Student: The target is a DsbA family protein from Bacteroidota: MATLTPAVSSQDHTLGPKDAAIEIVEYGDFQCPFCREAYYIIKQWLDEYENRFRFVFRHFPLTEAHEYALDAALSAEAAGRQNRFWDMHDAIYDDQPALNDGLLVRLAKTLDLDLHKFSEDVEDKSLLIRVNDDFESGVRSGVNGTPTFFVNGKRYNGDYKDIPSMFPR

The starting nanobody, numbered sequentially along its chain, is: QVQLQESGGGLVQAGGSLRLSCAASGSNISRAIAGWYRQAPGKQREFVAISYGDRTADAGSVKGRFTISRDNAKNTVYLQMNSLEPEDTAVYYCNVRKGARAYWGQGTQVTVSA

A model of the two together, with the target as the first chain:
Amino acid sequence: MATLTPAVSSQDHTLGPKDAAIEIVEYGDFQCPFCREAYYIIKQWLDEYENRFRFVFRHFPLTEAHEYALDAALSAEAAGRQNRFWDMHDAIYDDQPALNDGLLVRLAKTLDLDLHKFSEDVEDKSLLIRVNDDFESGVRSGVNGTPTFFVNGKRYNGDYKDIPSMFPR
Amino acid sequence: QVQLQESGGGLVQAGGSLRLSCAASGSNISRAIAGWYRQAPGKQREFVAISYGDRTADAGSVKGRFTISRDNAKNTVYLQMNSLEPEDTAVYYCNVRKGARAYWGQGTQVTVSA
């Protein structure tokens, strides 16, 4: 059964109200072109449908296909320790075609992160474990590619652009 | 398709050491994420260690006593287990992640006697 495992918790990176009627979870890869396309569409939803859904991002780096996907995930988590997860998430997708290790450091500078802390946190074993936990949860939940979406804990198999038809009102 | 075969488990006295091996066949795993997990009776399977390239990480519960490594020429992943405690008794599973898929071995029993 393709049920989201584990359910969303306080450990997840979220946007929107935690009591929203609709909870959208994305398993995504920062070097996936289809995830970049989804990112722009979801940004439009966050602007247009503010407060109508909760958005959650979980890591699913496809390391064999995407040379920098893991480093990008770790960089987003390191930025998250400075309360800039979503800013780094967005910045990586905005510049995805130029993604490499140099870009990730430049984005950290642009976001005015503490670069010493950022460099240490990217190497922190606990963040590697966190990214691995997301990937393992994706596999357990039936994810077989990116992006994959879950709506209220169930895998969404249709065109994700149609998810807003489920929003209340 | 990847097949994984663990070996090296067994019975050992507390304070002793074991080295687990996970031999992969069917595909090269040198660029894959590899890991070790364990499951004690009546408990959920828990993370032990992972390796990707030159990066490794291990669970806090193993207190730095276990080291994951690999020999890419032999297509094999290892877990060096030192200072074993009775609480380490479990079936140990090798895991390899290739693409969007995860592959598991059948497991090898490690029993640590007081």

All structures and outcomes here are model predictions, untested by experiment.

Ala57 in the binder's CDR2 rests against target Lys125 and Ile129. Suppose someone puts glutamine in its place. Is that a predicted upgrade for binding?

Tutor: No, a large downgrade, so alanine stays. The variant has no reliable modelled pose; perhaps glutamine is too bulky for this spot against the helix.

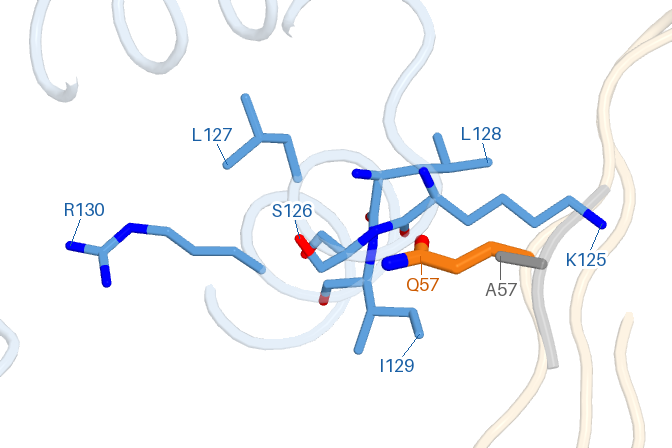
Glutamine in place of Ala57, overlaid on the earlier pose near target Lys125 and Ile129, with the old side chain gray, the new orange and the target blue. These views use one predicted model apiece and draw its polar contacts as dashes; the text goes by what most predictions agree on, which may be fewer bonds.

Student: CDR3's Arg97 hydrogen-bonds to target Asn132 and touches Phe135. True or false: lysine in its place boosts predicted affinity.

Tutor: True, it rises sharply, making this the running best. Lysine keeps both contacts and adds a salt bridge to target Glu136. Its compact charged tip probably fits here better than arginine's broad one.

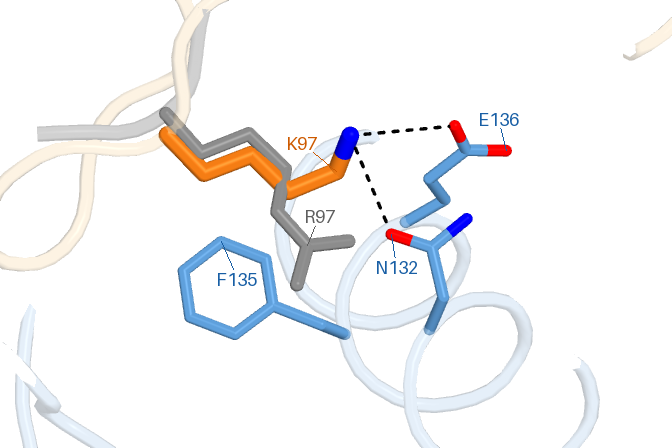
Lysine in place of Arg97, with target Asn132, Phe135 and Glu136.

Student: CDR1's Ala32 grazes target Thr63, and CDR2's Asp58 forms a salt bridge with target Lys125. What's the predicted binding outcome of tyrosine in place of Ala32 plus leucine in place of Asp58?

Tutor: A large reduction, so neither is kept. Tyrosine hydrogen-bonds to target Glu64, but binder Lys98 loses its salt bridge there, and leucine only brushes target Ile129. The lost charge pairs may matter, though neither substitution is isolated.

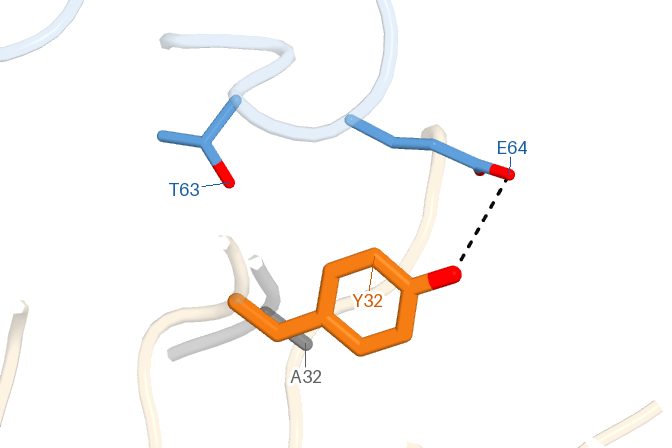
Tyrosine in place of Ala32, with target Thr63 and Glu64.

Student: CDR1's Ile33 lies against target Thr63, and CDR3's Ala102 against target Val139. Should I expect methionine in place of Ile33 with serine in place of Ala102 to leave binding intact, or change it?

Tutor: Change it for the better, in the prediction; both join the running best. Methionine lightly touches target Pro61, Thr63, Leu70 and Phe135. Serine keeps the Val139 contact and hydrogen-bonds to target Glu136, which framework Tyr37 releases. A small hydroxyl plausibly suits that acid, but either substitution could be responsible.

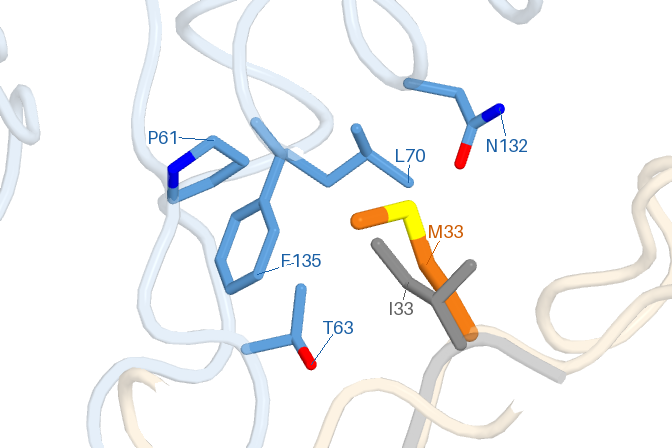
Methionine in place of Ile33, with target Pro61, Thr63, Leu70 and Phe135.

Student: In CDR2, Tyr52 touches target Thr63 and Leu70. Arg55 forms salt bridges with target Asp71 and Glu123, contacts Leu74 and hydrogen-bonds to Val122's backbone. Does lysine in place of each make a weaker predicted binder?

Tutor: No, modelled binding is about unchanged, and the running best stands. Lys52 touches the same residues as tyrosine, while Lys55 retains only target Asp71 and Leu74. Arginine's extra bonds seem dispensable in this combination.

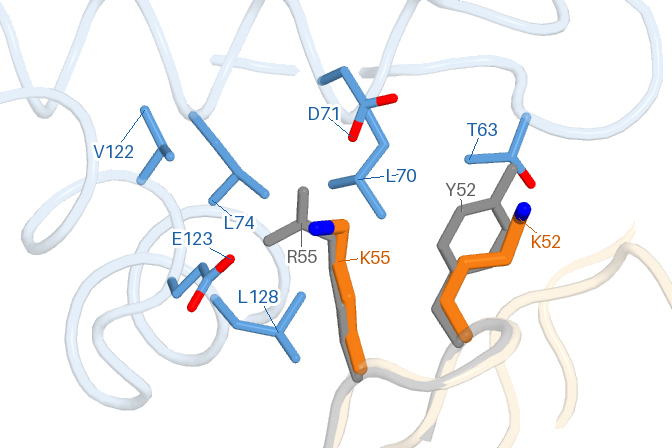
Lysines in place of Tyr52 and Arg55, with target Thr63, Leu70, Asp71 and Leu74.

Student: CDR1's Arg31 bonds through its backbone to target Thr63, and touches target Glu64, hydrogen-bonding to that residue's backbone. Is lysine in its place expected to increase affinity?

Tutor: No, no real change is expected, so arginine stays. Lysine keeps only the backbone bond to target Thr63, suggesting the Glu64 contacts add little.

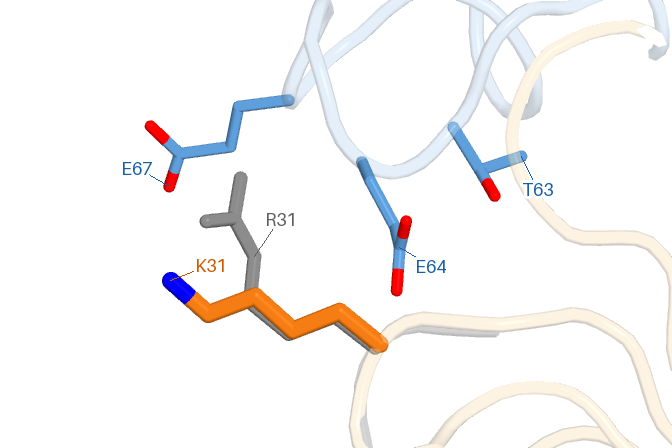
Lysine in place of Arg31, with target Thr63, Glu64 and Glu67.

Student: In the running best, binder Asp58 now only skims target Lys125 and Ile129. Suppose proline takes its place. Is that a predicted upgrade?

Tutor: No, more of a wash, and it isn't kept. Proline skims the same pair, while binder Thr56 gains hydrogen bonds to target Lys125. The acid appears optional here.

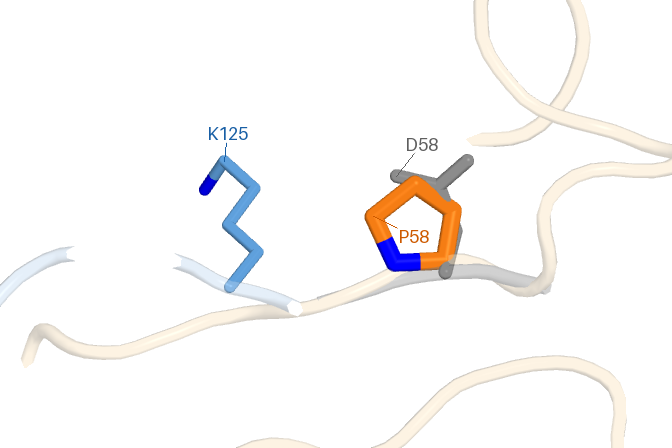
Proline in place of Asp58, with target Lys125.

Student: Binder Lys97 engages target Asn132, Phe135 and Glu136, and CDR3's Ala100 touches target Phe60 and Asn144. True or false: isoleucine in place of Lys97 with phenylalanine in place of Ala100 boosts predicted affinity.

Tutor: False; it goes down, and both are dropped. Isoleucine touches target Phe135, Glu136 and Val139, and phenylalanine adds target Leu62 and Gly145. But the lysine's salt bridge and hydrogen bond vanish, as do hydrogen bonds from binder Tyr37 and Ser102. Extra hydrophobic contact may not repay those losses.

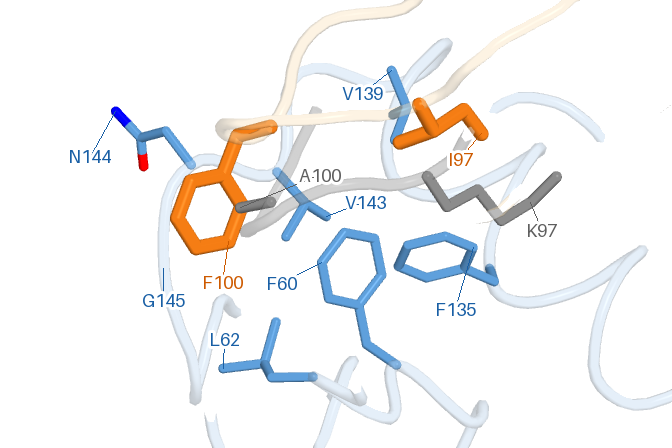
Isoleucine in place of Lys97 and phenylalanine in place of Ala100, with target Phe60, Leu62, Phe135 and Val139.

Student: Binder Tyr52 still touches target Thr63 and Leu70, and binder Arg55 pairs with target Asp71 and Glu123. What's the predicted outcome of leucine in place of Tyr52 with lysine in place of Arg55?

Tutor: A large reduction in binding; the running best stands. Leucine keeps tyrosine's contacts, lysine again holds only target Asp71 and Leu74, and binder Arg31 loses its bond to target Glu64. These contacts don't explain why it fares so much worse than the double lysine.

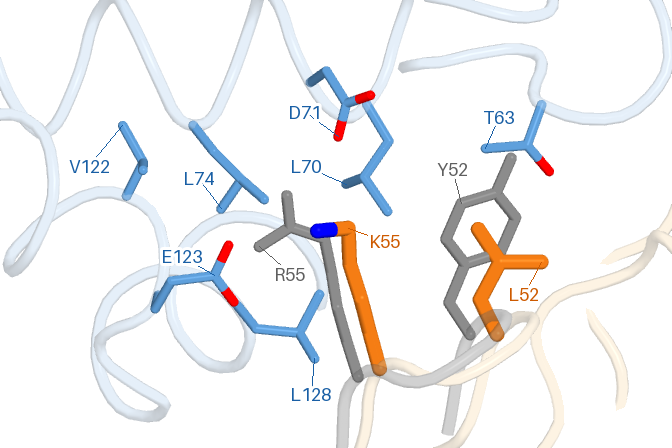
Leucine in place of Tyr52 and lysine in place of Arg55, with target Thr63, Leu70, Asp71 and Leu74.

Student: CDR3's Gly99 lightly touches target Leu62, Glu64 and Phe135, while binder Ser102 bonds to target Glu136 and contacts Val139. Should I expect arginine in place of Gly99 with lysine in place of Ser102 to leave binding intact, or change it?

Tutor: Change it, much for the worse in the model, so neither stays. Yet arginine forms a salt bridge with target Glu64, and lysine with target Glu136. The contacts don't explain the drop; long side chains might strain the loop.

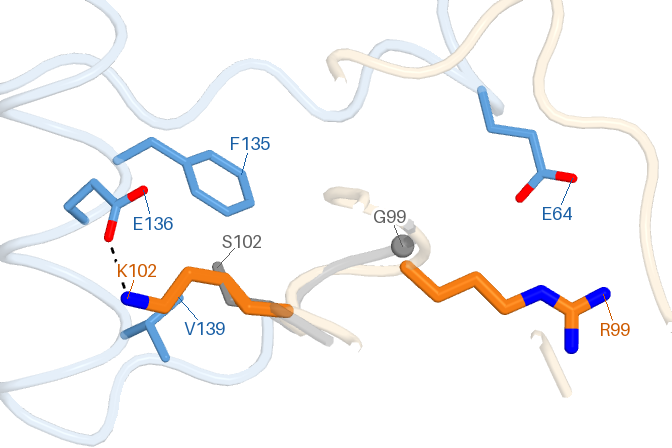
Arginine in place of Gly99 and lysine in place of Ser102, with target Glu64 and Glu136.

Student: Binder Arg31 still holds target Thr63 and Glu64. Does glycine in its place make a weaker predicted binder?

Tutor: Yes, weaker, so arginine stays. Glycine only grazes both, losing the backbone bond to target Thr63 that arginine and lysine share. Its flexibility may loosen CDR1.

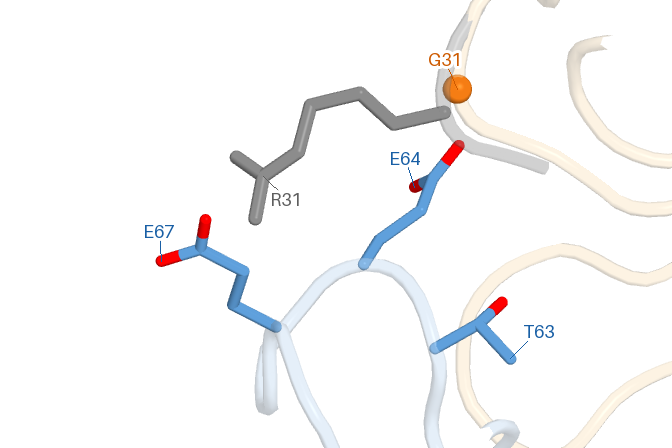
Glycine in place of Arg31, with target Thr63, Glu64 and Glu67.

Student: Binder Lys97 contacts target Asn132 and Phe135 and pairs with Glu136. Is arginine back in its place expected to increase affinity?

Tutor: No, a large decrease is expected, and lysine stays. Arginine keeps target Asn132 and Phe135 but misses Glu136, and binder Arg31 loses its backbone bond to target Thr63. Positive charge alone seems insufficient without the right geometry.

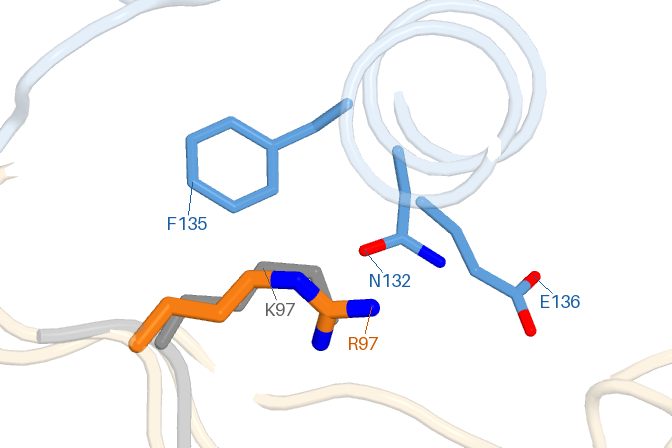
Arginine in place of Lys97, with target Asn132, Phe135 and Glu136.

Student: Binder Tyr52 lies against target Thr63 and Leu70, and CDR3's Lys98 forms a salt bridge with target Glu64. Suppose we put arginine in place of Tyr52 and histidine in place of Lys98. Is that a predicted upgrade?

Tutor: Yes, an upgrade, and both enter the running best. Arginine keeps target Leu70 and hydrogen-bonds to the backbones of target Thr63 and Glu67. Histidine touches target Glu64 without a salt bridge, and binder Gly99's backbone now bonds to that glutamate. Both loops may settle better, but the credit can't be divided.

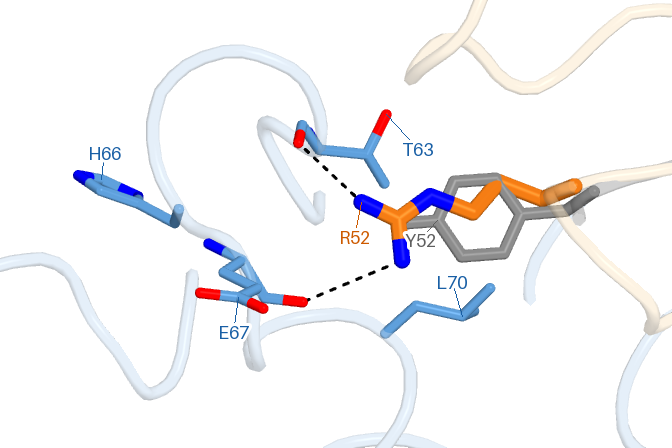
Arginine in place of Tyr52, with target Thr63, Glu67 and Leu70.

Student: CDR2's Thr56 brushes target Lys125 and Leu128, and CDR3's Asn95 hydrogen-bonds to target Glu136. True or false: alanine in place of Thr56 with leucine in place of Asn95 boosts predicted affinity.

Tutor: False; it falls, and neither is kept. Alanine brushes the same residues, while leucine touches target Glu136 but cannot hydrogen-bond to it. That acid probably prefers a polar neighbour, though alanine may contribute.

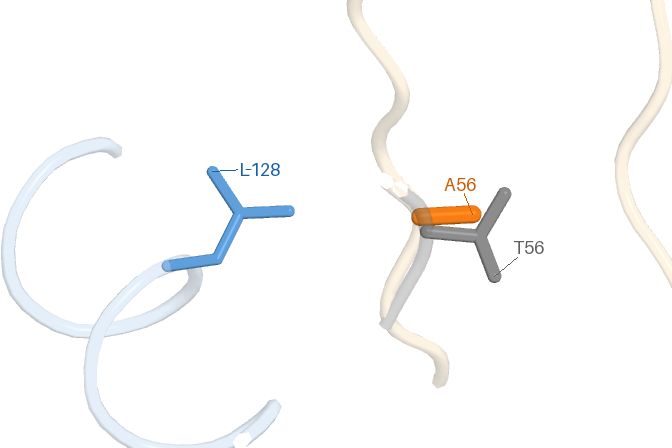
Alanine in place of Thr56, with target Leu128.

Student: Binder Arg52 bonds to the backbones of target Thr63 and Glu67 and touches Leu70. What's the predicted outcome of leucine in its place?

Tutor: No meaningful shift in binding, so arginine stays. Leucine touches target Thr63 and Leu70, and binder His98 gains a hydrogen bond to target Glu64. Arginine's bonds therefore look replaceable, and leucine's earlier poor showing seems to depend on the surrounding sequence.

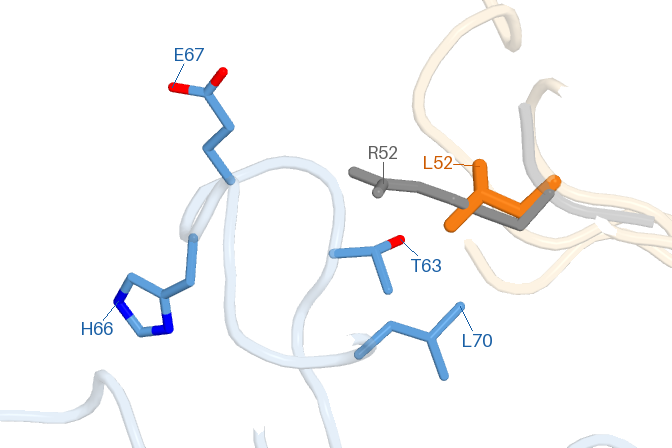
Leucine in place of Arg52, with target Thr63, Glu67 and Leu70.

Student: Which design is best overall?

Tutor: The one carrying Met33, Arg52, Lys97, His98 and Ser102, with a confidently modelled interface and far better predicted binding than the start: QVQLQESGGGLVQAGGSLRLSCAASGSNISRAMAGWYRQAPGKQREFVAISRGDRTADAGSVKGRFTISRDNAKNTVYLQMNSLEPEDTAVYYCNVKHGARSYWGQGTQVTVSA

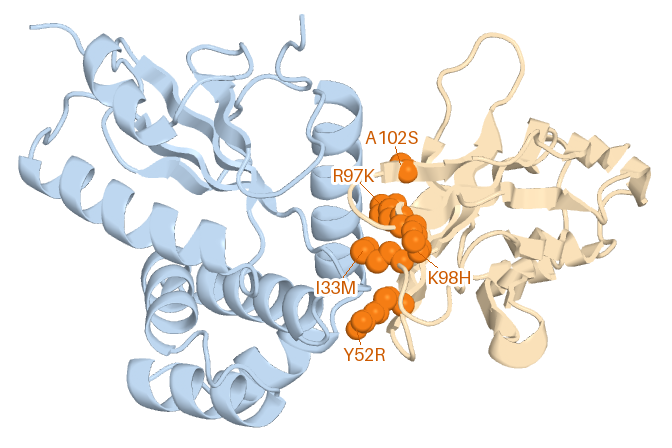
The final complex, with the target pale blue, the binder pale orange and side chains that differ from the start as orange spheres.

Student: What does this target want from a binder?

Tutor: Most clearly, the predictions favor lysine at binder position 97, reaching target Asn132, Phe135 and Glu136, with polar Asn95 and Ser102 also serving that glutamate. Along the target's Thr63 and Glu64 loop, they favor arginine or lysine at binder position 31 and designs retaining Gly99. Binder Phe47, Ile50 and a small Ala57 cover target Leu128 and Ile129, while Arg55 meets target Asp71 and Glu123. Binder positions 52 and 58 tolerate more variety, depending on context.

They disfavor glutamine at binder position 57, glycine at 31, arginine at 97, and leucine at 52 paired with lysine at 55. They also disfavor combinations that put long charged residues at 99 and 102, or trade the polar partners of target Glu136 for hydrophobic ones.